User: What chemical problem does this site on glutamate-1-semialdehyde 2,1-aminomutase, from an Actinomycetes bacterium, pose for a 63-residue minibinder?

Target: MAATVATLKLLKSEAPHQAIAKTGTALMEGLRELFTKHGITHEIVGYPAVFNVRFDLQGPTDYRSAMKANRAMYLDFAFDLLQRGVRILPRGTWFLSSAHTDNDIAKTLATVDEVLGLRAT

Starting binder: SSYMEKVIEALRQWAQEYKEKYLAAKEELENPEEEDPEYDEEDLEFFRGIVEENEALVDFFKS

Predicted starting complex, target first:
């Protein structure tokens, strides 16, 4: 969803606009709610059109092992989303353009909820 | 625009953050003094990928 060439071209061509601010804020807040719901410590930084999602689970292992586990978990998350038609960058950056509707956000969040539920074991 | 300037600045900040990690990982891999180093090749590739991605995006949005 966030990482297509078409999305980047639309974002580049667009004047600043309140529609992206509203939908992007809803997406960021929805993601925070879902990550919290599924027990994933995280940080989301940036702006509604471009933000960075970072998993920050602290394991019983050292910093390096935790960092690798968080990175691997995010890659699995991105892969599972891709299998369900949601494309995000594997390194954490999400892009949103004015072409994304409230329905697109809702579908994205529903897909995220489903994917995170797969990890419940 | 002011909004695009914020987008570019965020990408630059994230690129700089990971560039420092990339250089540290590269130095460790090129000068292996420890049996259990803090970084490995997978870390290097991950950091490099973030830096390259963000720098390319900055160039794209500035063009």
């Amino acid at each position: 969803m966030a990482a297509t060439v078409a999305t980047l071209k639309l974002l580049k061509s667009e004047a600043p606009h309140q529609a992206i601010a509203k939908t992007g804020t809803a997406l960021m807040e929805g993601l925070r709610e879902l990550f919290t719901k599924h027990g994933i410590t995280h940080e989301i930084v940036g702006y509604p059109a471009v933000f960075n999602v970072r998993f920050d689970l602290q394991g019983p292992t050292d910093y390096r092992s935790a960092m690798k586990a968080n990175r691997a978990m995010y890659l699995d998350f991105a892969f599972d989303l891709l299998q369900r038609g949601v494309r995000i960058l594997p390194r954490g950056t999400w892009f949103l353009s004015s072409a994304h509707t409230d329905n697109d956000i809702a579908k994205t969040l529903a897909t995220v909820d489903e994917v995170l539920g797969l990890r419940a074991t | 625009s002011s909004y695009m300037e914020k987008v570019i600045e965020a990408l630059r900040q994230w690129a700089q953050e990971y560039k420092e990690k990339y250089l540290a990982a590269k130095e460790e891999l090129e000068n292996p003094e420890e049996e259990d180093p803090e970084y490995d090749e997978e870390d290097l590739e991950f950091f490099r990928g973030i830096v390259e991605e963000n720098e390319a995006l900055v160039d794209f949005f500035k063009s």

Expert: The site mixes charged, polar and greasy surfaces. The target presents Arg64, Lys68 and Arg71 on helix and Arg91 on a loop, while its strands carry nonpolar and aromatic Val50, Tyr47 and Phe95 along with polar Asn52 and Thr93. A binder has to cover nonpolar surface without leaving polar groups buried and unpaired. The starting design, mainly two helices joined by a loop, has no reliably predicted placement on the target. All structures and binding outcomes here come from computation, not measurement.

User: The first candidate carries W14R, in the binder's first helix. How does it fare?

Expert: W14R is predicted to improve binding, and it becomes the running best. The uncertain starting model gives no dependable contacts for Trp14, but Arg14 lies against the target's Asn52 and hydrogen-bonds to it. A flexible hydrogen-bond donor probably suits this polar spot better than a bulky ring.

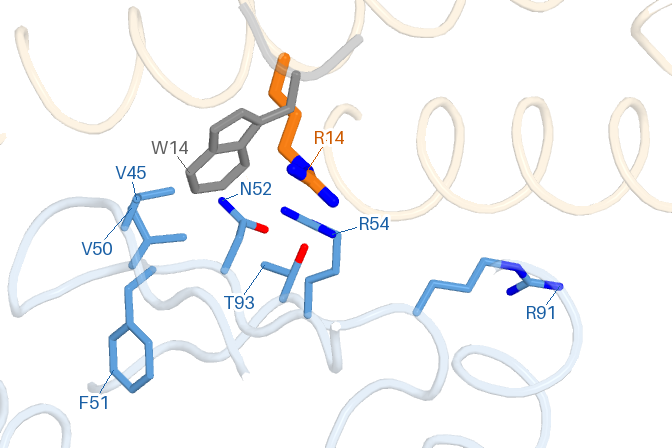
W14R near the target's Val50, Asn52 and Arg54, with the old side chain gray, the new one orange and target residues blue. Throughout, dashed lines are the polar contacts of just the one model drawn; the text follows the consensus of the predictions, so the two can differ.

User: What about Y39R, in the binder's loop?

Expert: Predicted binding is about the same, so the running best stands. Tyr39 only grazes the target's Arg64, and Arg39 finds no lasting partner. The binder's Glu38, Asp40 and Asp43 also lose their bonds to Arg64, and the contacts do not explain why that costs so little.

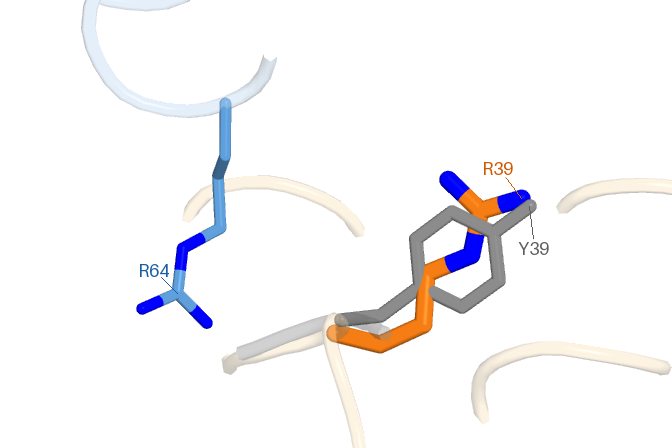
Y39R beside the target's Arg64.

User: And E38D, next door?

Expert: This is expected to make little difference and is not kept. Glu38 has a backbone hydrogen bond with the target's Arg64, whereas Asp38 merely brushes that residue. The bond seems dispensable.

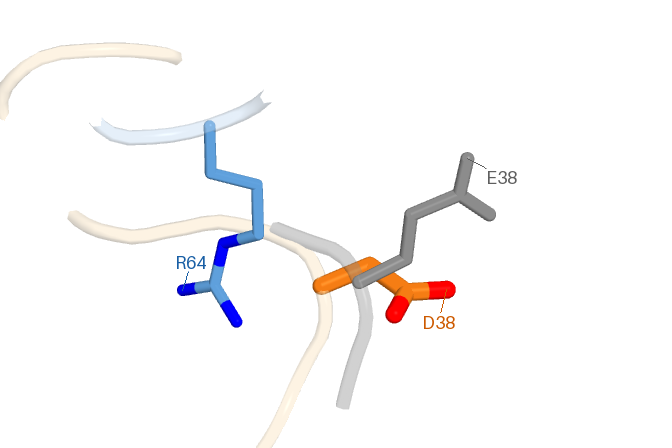
E38D beside the target's Arg64.

User: What does F47M do in the second helix?

Expert: It is predicted to diminish binding and is dropped. Phe47 makes slight contact with the target's Arg71, Met47 makes no stable contact, and the binder's Asp43 loses its salt bridge to Arg64. The ring may help hold this part of the binder in position.

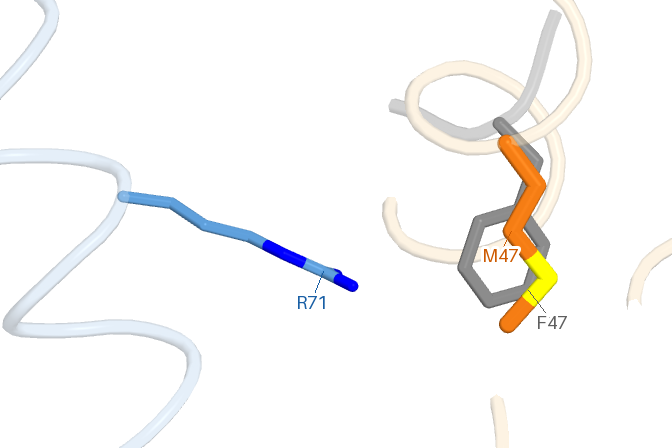
F47M near the target's Arg71.

User: How does E53Q, farther along that helix, turn out?

Expert: E53Q is predicted to impair binding severely and is discarded. Glu53 rests against the target's Arg91 and forms a salt bridge with it. With Gln53, the binder can no longer be placed reliably. Glutamine keeps the size but removes the charge, which suggests that a negative charge matters here.

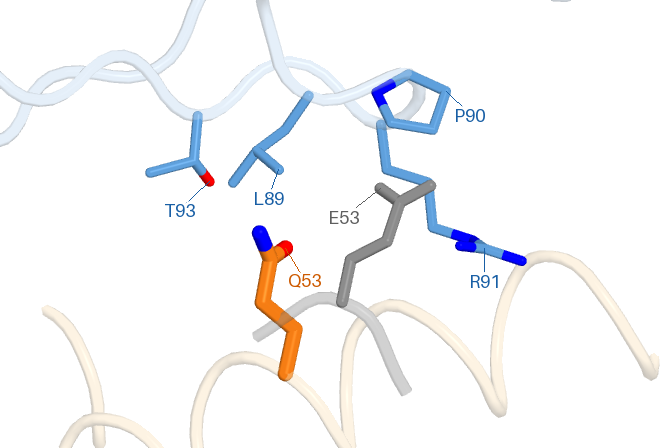
E53Q among the target's Leu89, Pro90, Arg91 and Thr93.

User: And E53D at the same position?

Expert: That replacement is predicted to boost binding and joins the running best. Asp53 sits against the target's Leu89, and in this model it lacks Glu53's contact and salt bridge with Arg91. That particular bridge therefore cannot be the whole story. A shorter acid may fit better while keeping negative charge near the arginine.

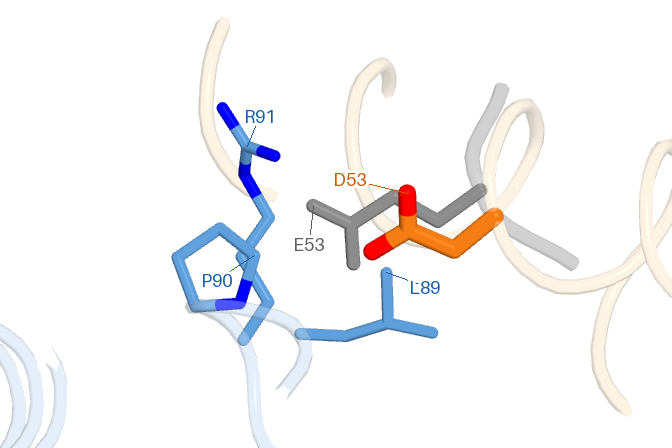
E53D near the target's Leu89, Pro90 and Arg91.

User: What happens with L57V, a turn farther on?

Expert: It is expected to help and is carried forward. Both Leu57 and Val57 press against the target's Phe95. With valine, the binder's Asn54 gains a hydrogen bond to the target's Thr93, while the binder's Lys6 loses its packing with Tyr47. The smaller side chain perhaps lets the helix settle more favorably against the strand.

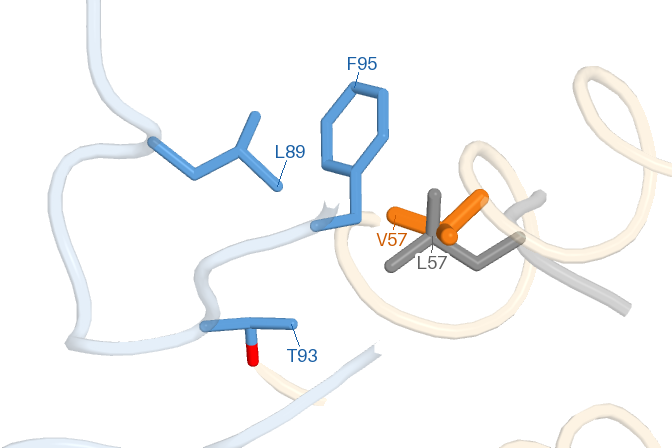
L57V near the target's Leu89, Thr93 and Phe95.

User: How about F46Y, in the second helix?

Expert: Predicted binding hardly moves, and Phe46 stays. Either ring lies against the target's Arg71 and Arg91. Aromatic faces pair well with arginine's flat, charged end, and the added hydroxyl makes no new bond to the target.

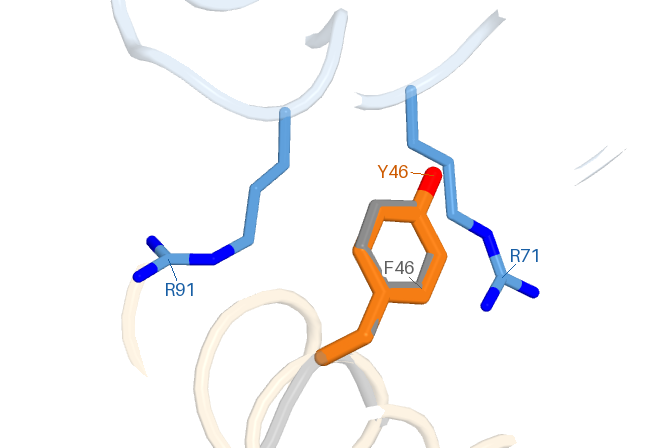
F46Y with the target's Arg71 and Arg91.

User: What if S1E, at the binder's tip, comes with E45L, F46L and F60Y in the second helix?

Expert: Together they are predicted to diminish binding sharply, and none is kept. Ser1's hydrogen bond to the target's His17 disappears, as does Glu45's light touch on Arg91. Leu46 still meets Arg71 and Arg91, though without an aromatic face. Tyr60 keeps Phe60's contact with the target's Phe95 and adds Ser97, while the binder's Asp53 leaves Leu89. The loss cannot be assigned to any one replacement.

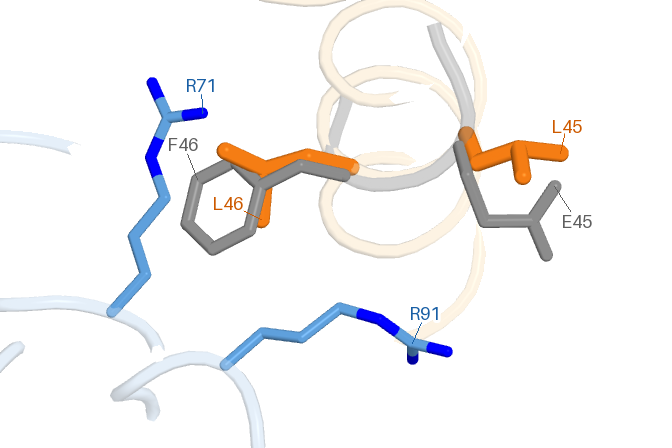
F46L and E45L near the target's Arg71 and Arg91.

User: What does F61M do, near the end of the second helix?

Expert: It is expected to hurt, so Phe61 remains. That ring nestles against the target's Phe95, whereas Met61 holds no lasting contact, and the binder's Val7 also loses Ala49. A rigid ring probably fills this spot better than a flexible chain.

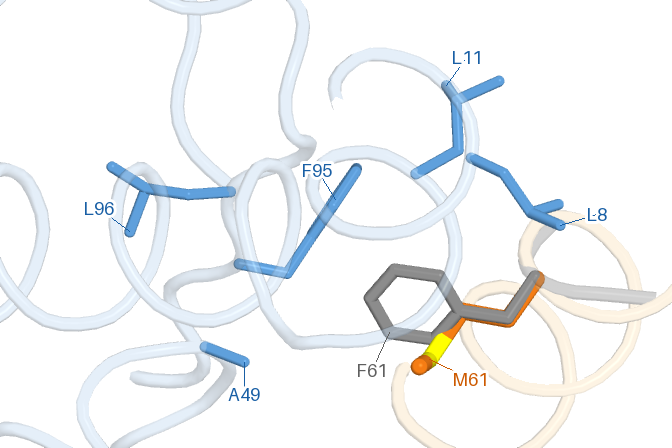
F61M near the target's Ala49, Phe95 and Leu96.

User: And the combination of S1K, E38R, F46L and F61Y?

Expert: This candidate is predicted to impair binding and is set aside. Lys1 lacks Ser1's hydrogen bond to the target's His17. Arg38 preserves the backbone bond to Arg64, although it brings positive charge toward a positive patch, and Leu46 still contacts Arg71 and Arg91. Tyr61 keeps the Phe95 contact, adds Leu96, and hydrogen-bonds to the target's backbone at Ala49 and Leu96. Any benefit from those bonds seems outweighed, but the cause is not isolated.

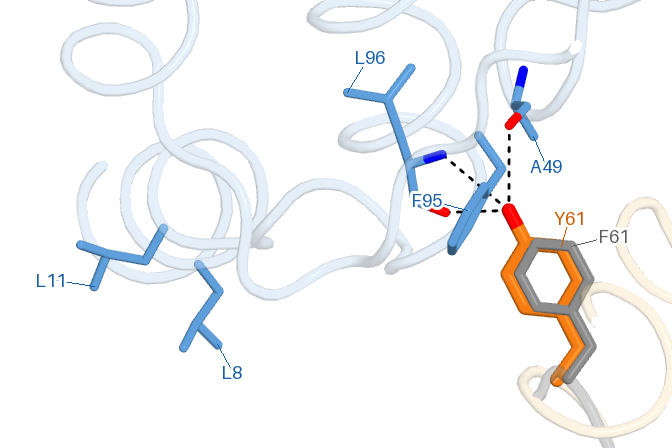
F61Y near the target's Ala49, Phe95 and Leu96.

User: What about F46Y, R48K, N54Q and F61Y, all in the second helix?

Expert: The set is predicted to improve binding, and all four enter the running best. Tyr46 keeps the contacts with the target's Arg71 and Arg91, neither Arg48 nor Lys48 engages the target steadily, and Gln54 retains Asn54's hydrogen bond to Thr93. Tyr61 trades Phe95 for Val50 and bonds to the backbone of Ala49 and Leu96. Those bonds are a plausible source of the gain, but they also appear in the preceding candidate, and no variant tests F61Y alone.

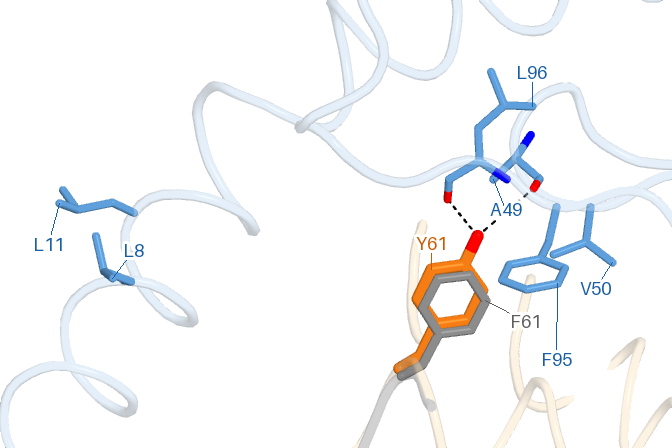
F61Y among the target's Ala49, Val50, Phe95 and Leu96.

User: How does E42D fare, early in the second helix?

Expert: Binding is predicted to stay roughly level, and Glu42 is retained. Both acids form a salt bridge with the target's Lys68, whose flexible side chain can presumably accommodate either length.

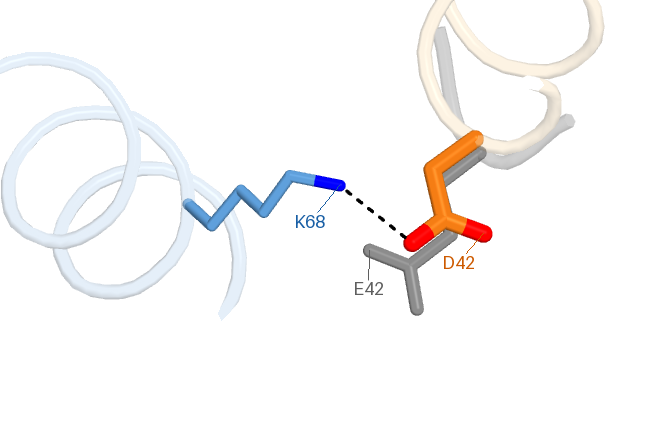
E42D beside the target's Lys68.

User: And E17K, a charge reversal in the first helix?

Expert: No real change is expected, so the running best stands. Neither Glu17 nor Lys17 has a persistent contact with the target, which probably explains the tolerance.

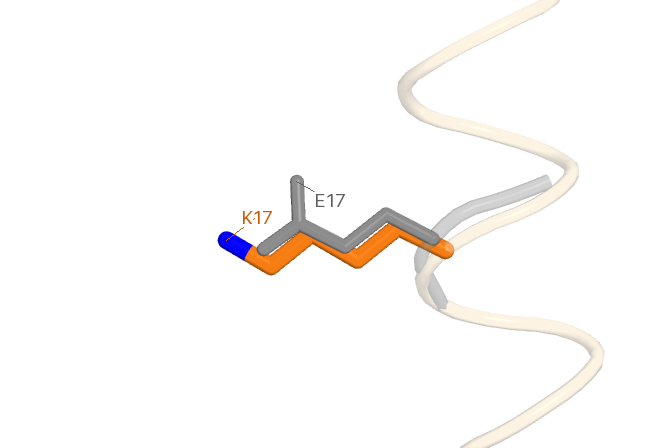
E17K, with no target residue close enough to be drawn.

User: What comes of Y46E, D53E, Q54N and F60Y together?

Expert: They are expected to hurt badly and are not adopted. Glu46 keeps Tyr46's contacts with the target's Arg71 and Arg91 and adds salt bridges to both. Asp53, in the running best, touches Leu89 and forms a salt bridge with Arg91. Glu53 lacks that bridge but lies against Leu89, Arg91 and Thr93, hydrogen-bonding to the backbone of the latter two and to Thr93's side chain. Asn54 still bonds to Thr93, Tyr60 keeps Phe60's contacts with Phe95 and Ser97, and the binder's Tyr61 loses Val50. The added polar bonds may not repay the cost of stripping water from the acids, but no single cause is established.

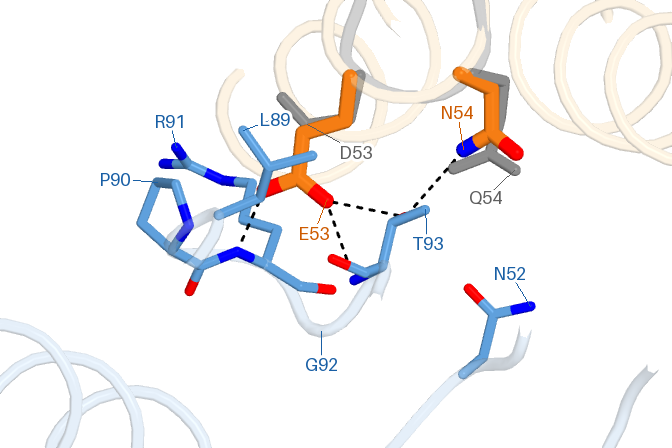
D53E and Q54N near the target's Asn52, Leu89, Arg91 and Thr93.

User: What does K6W do in the first helix?

Expert: K6W is predicted to diminish binding and is left out. Lys6 only skims the target's Tyr47, and Trp6 makes fuller contact. However, the binder's Val7 loses Tyr47, and its Tyr3 loses a hydrogen bond to the backbone of Ala49. The large ring may displace its neighbors.

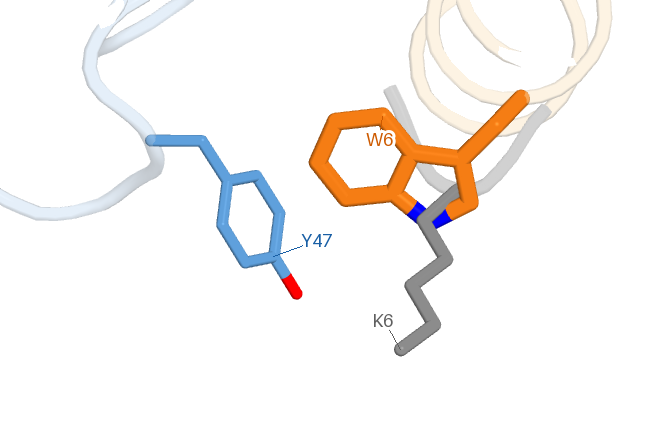
K6W beside the target's Tyr47.

User: And K6R?

Expert: Predicted binding is essentially unchanged, and Lys6 stays. Arg6 brushes the target's Tyr47 just as lysine does, consistent with this position tolerating a long, flexible side chain.

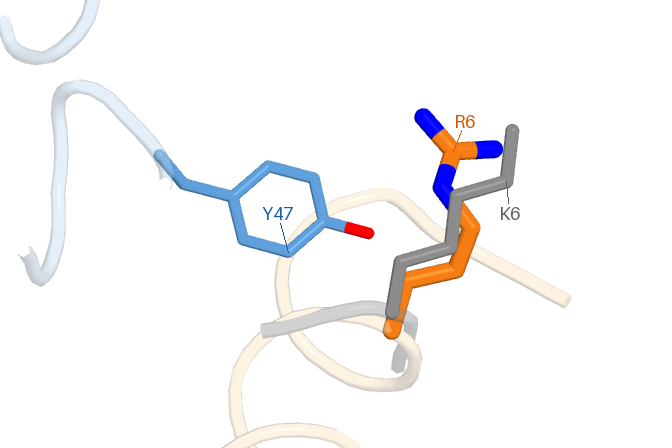
K6R beside the target's Tyr47.

User: Which design is best overall?

Expert: The best carries W14R, F46Y, R48K, E53D, N54Q, L57V and F61Y. It is predicted to improve binding greatly over the start, and its interface is modelled with confidence.

Final binder: SSYMEKVIEALRQRAQEYKEKYLAAKEELENPEEEDPEYDEEDLEYFKGIVEDQEAVVDFYKS

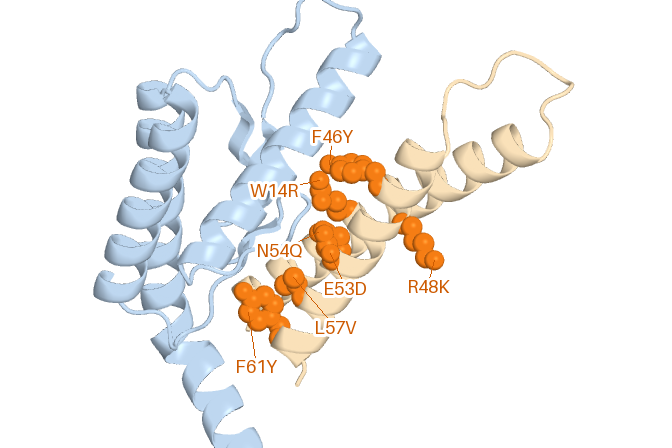
The final complex, with the target pale blue, the binder pale orange and side chains that differ from the start as orange spheres.

User: What does this target want from a binder?

Expert: In the binder's first helix, the predictions favor Arg14 as a hydrogen-bond donor to the target's Asn52. Beside it, Tyr3, Val7, Ala10 and Leu11 cover the target's His17, Tyr47, Ala49 and Val50. The binder's acidic Asp40, Glu42 and Asp43 meet the target's Arg64, Lys68 and Arg71, though some of these bridges appear dispensable.

In the second helix, they favor a ring at 46 against the target's Arg71 and Arg91, phenylalanine at 47, Ile50 against Arg91, and above all an acid at 53, preferably aspartate. An amide at 54 bonds to the target's Thr93, while compact Val57 and aromatic Phe60 cover Phe95. Position 61 suits a ring, with tyrosine also reaching the target's backbone.

The predictions disfavor glutamine at 53, methionine at 47 or 61, and tryptophan at 6. Replacing Ser1, removing the ring at 46 and introducing Tyr60 occur only in combinations predicted to hurt, so each warrants caution without being individually to blame. Extra contacts alone are no guarantee of better predicted binding.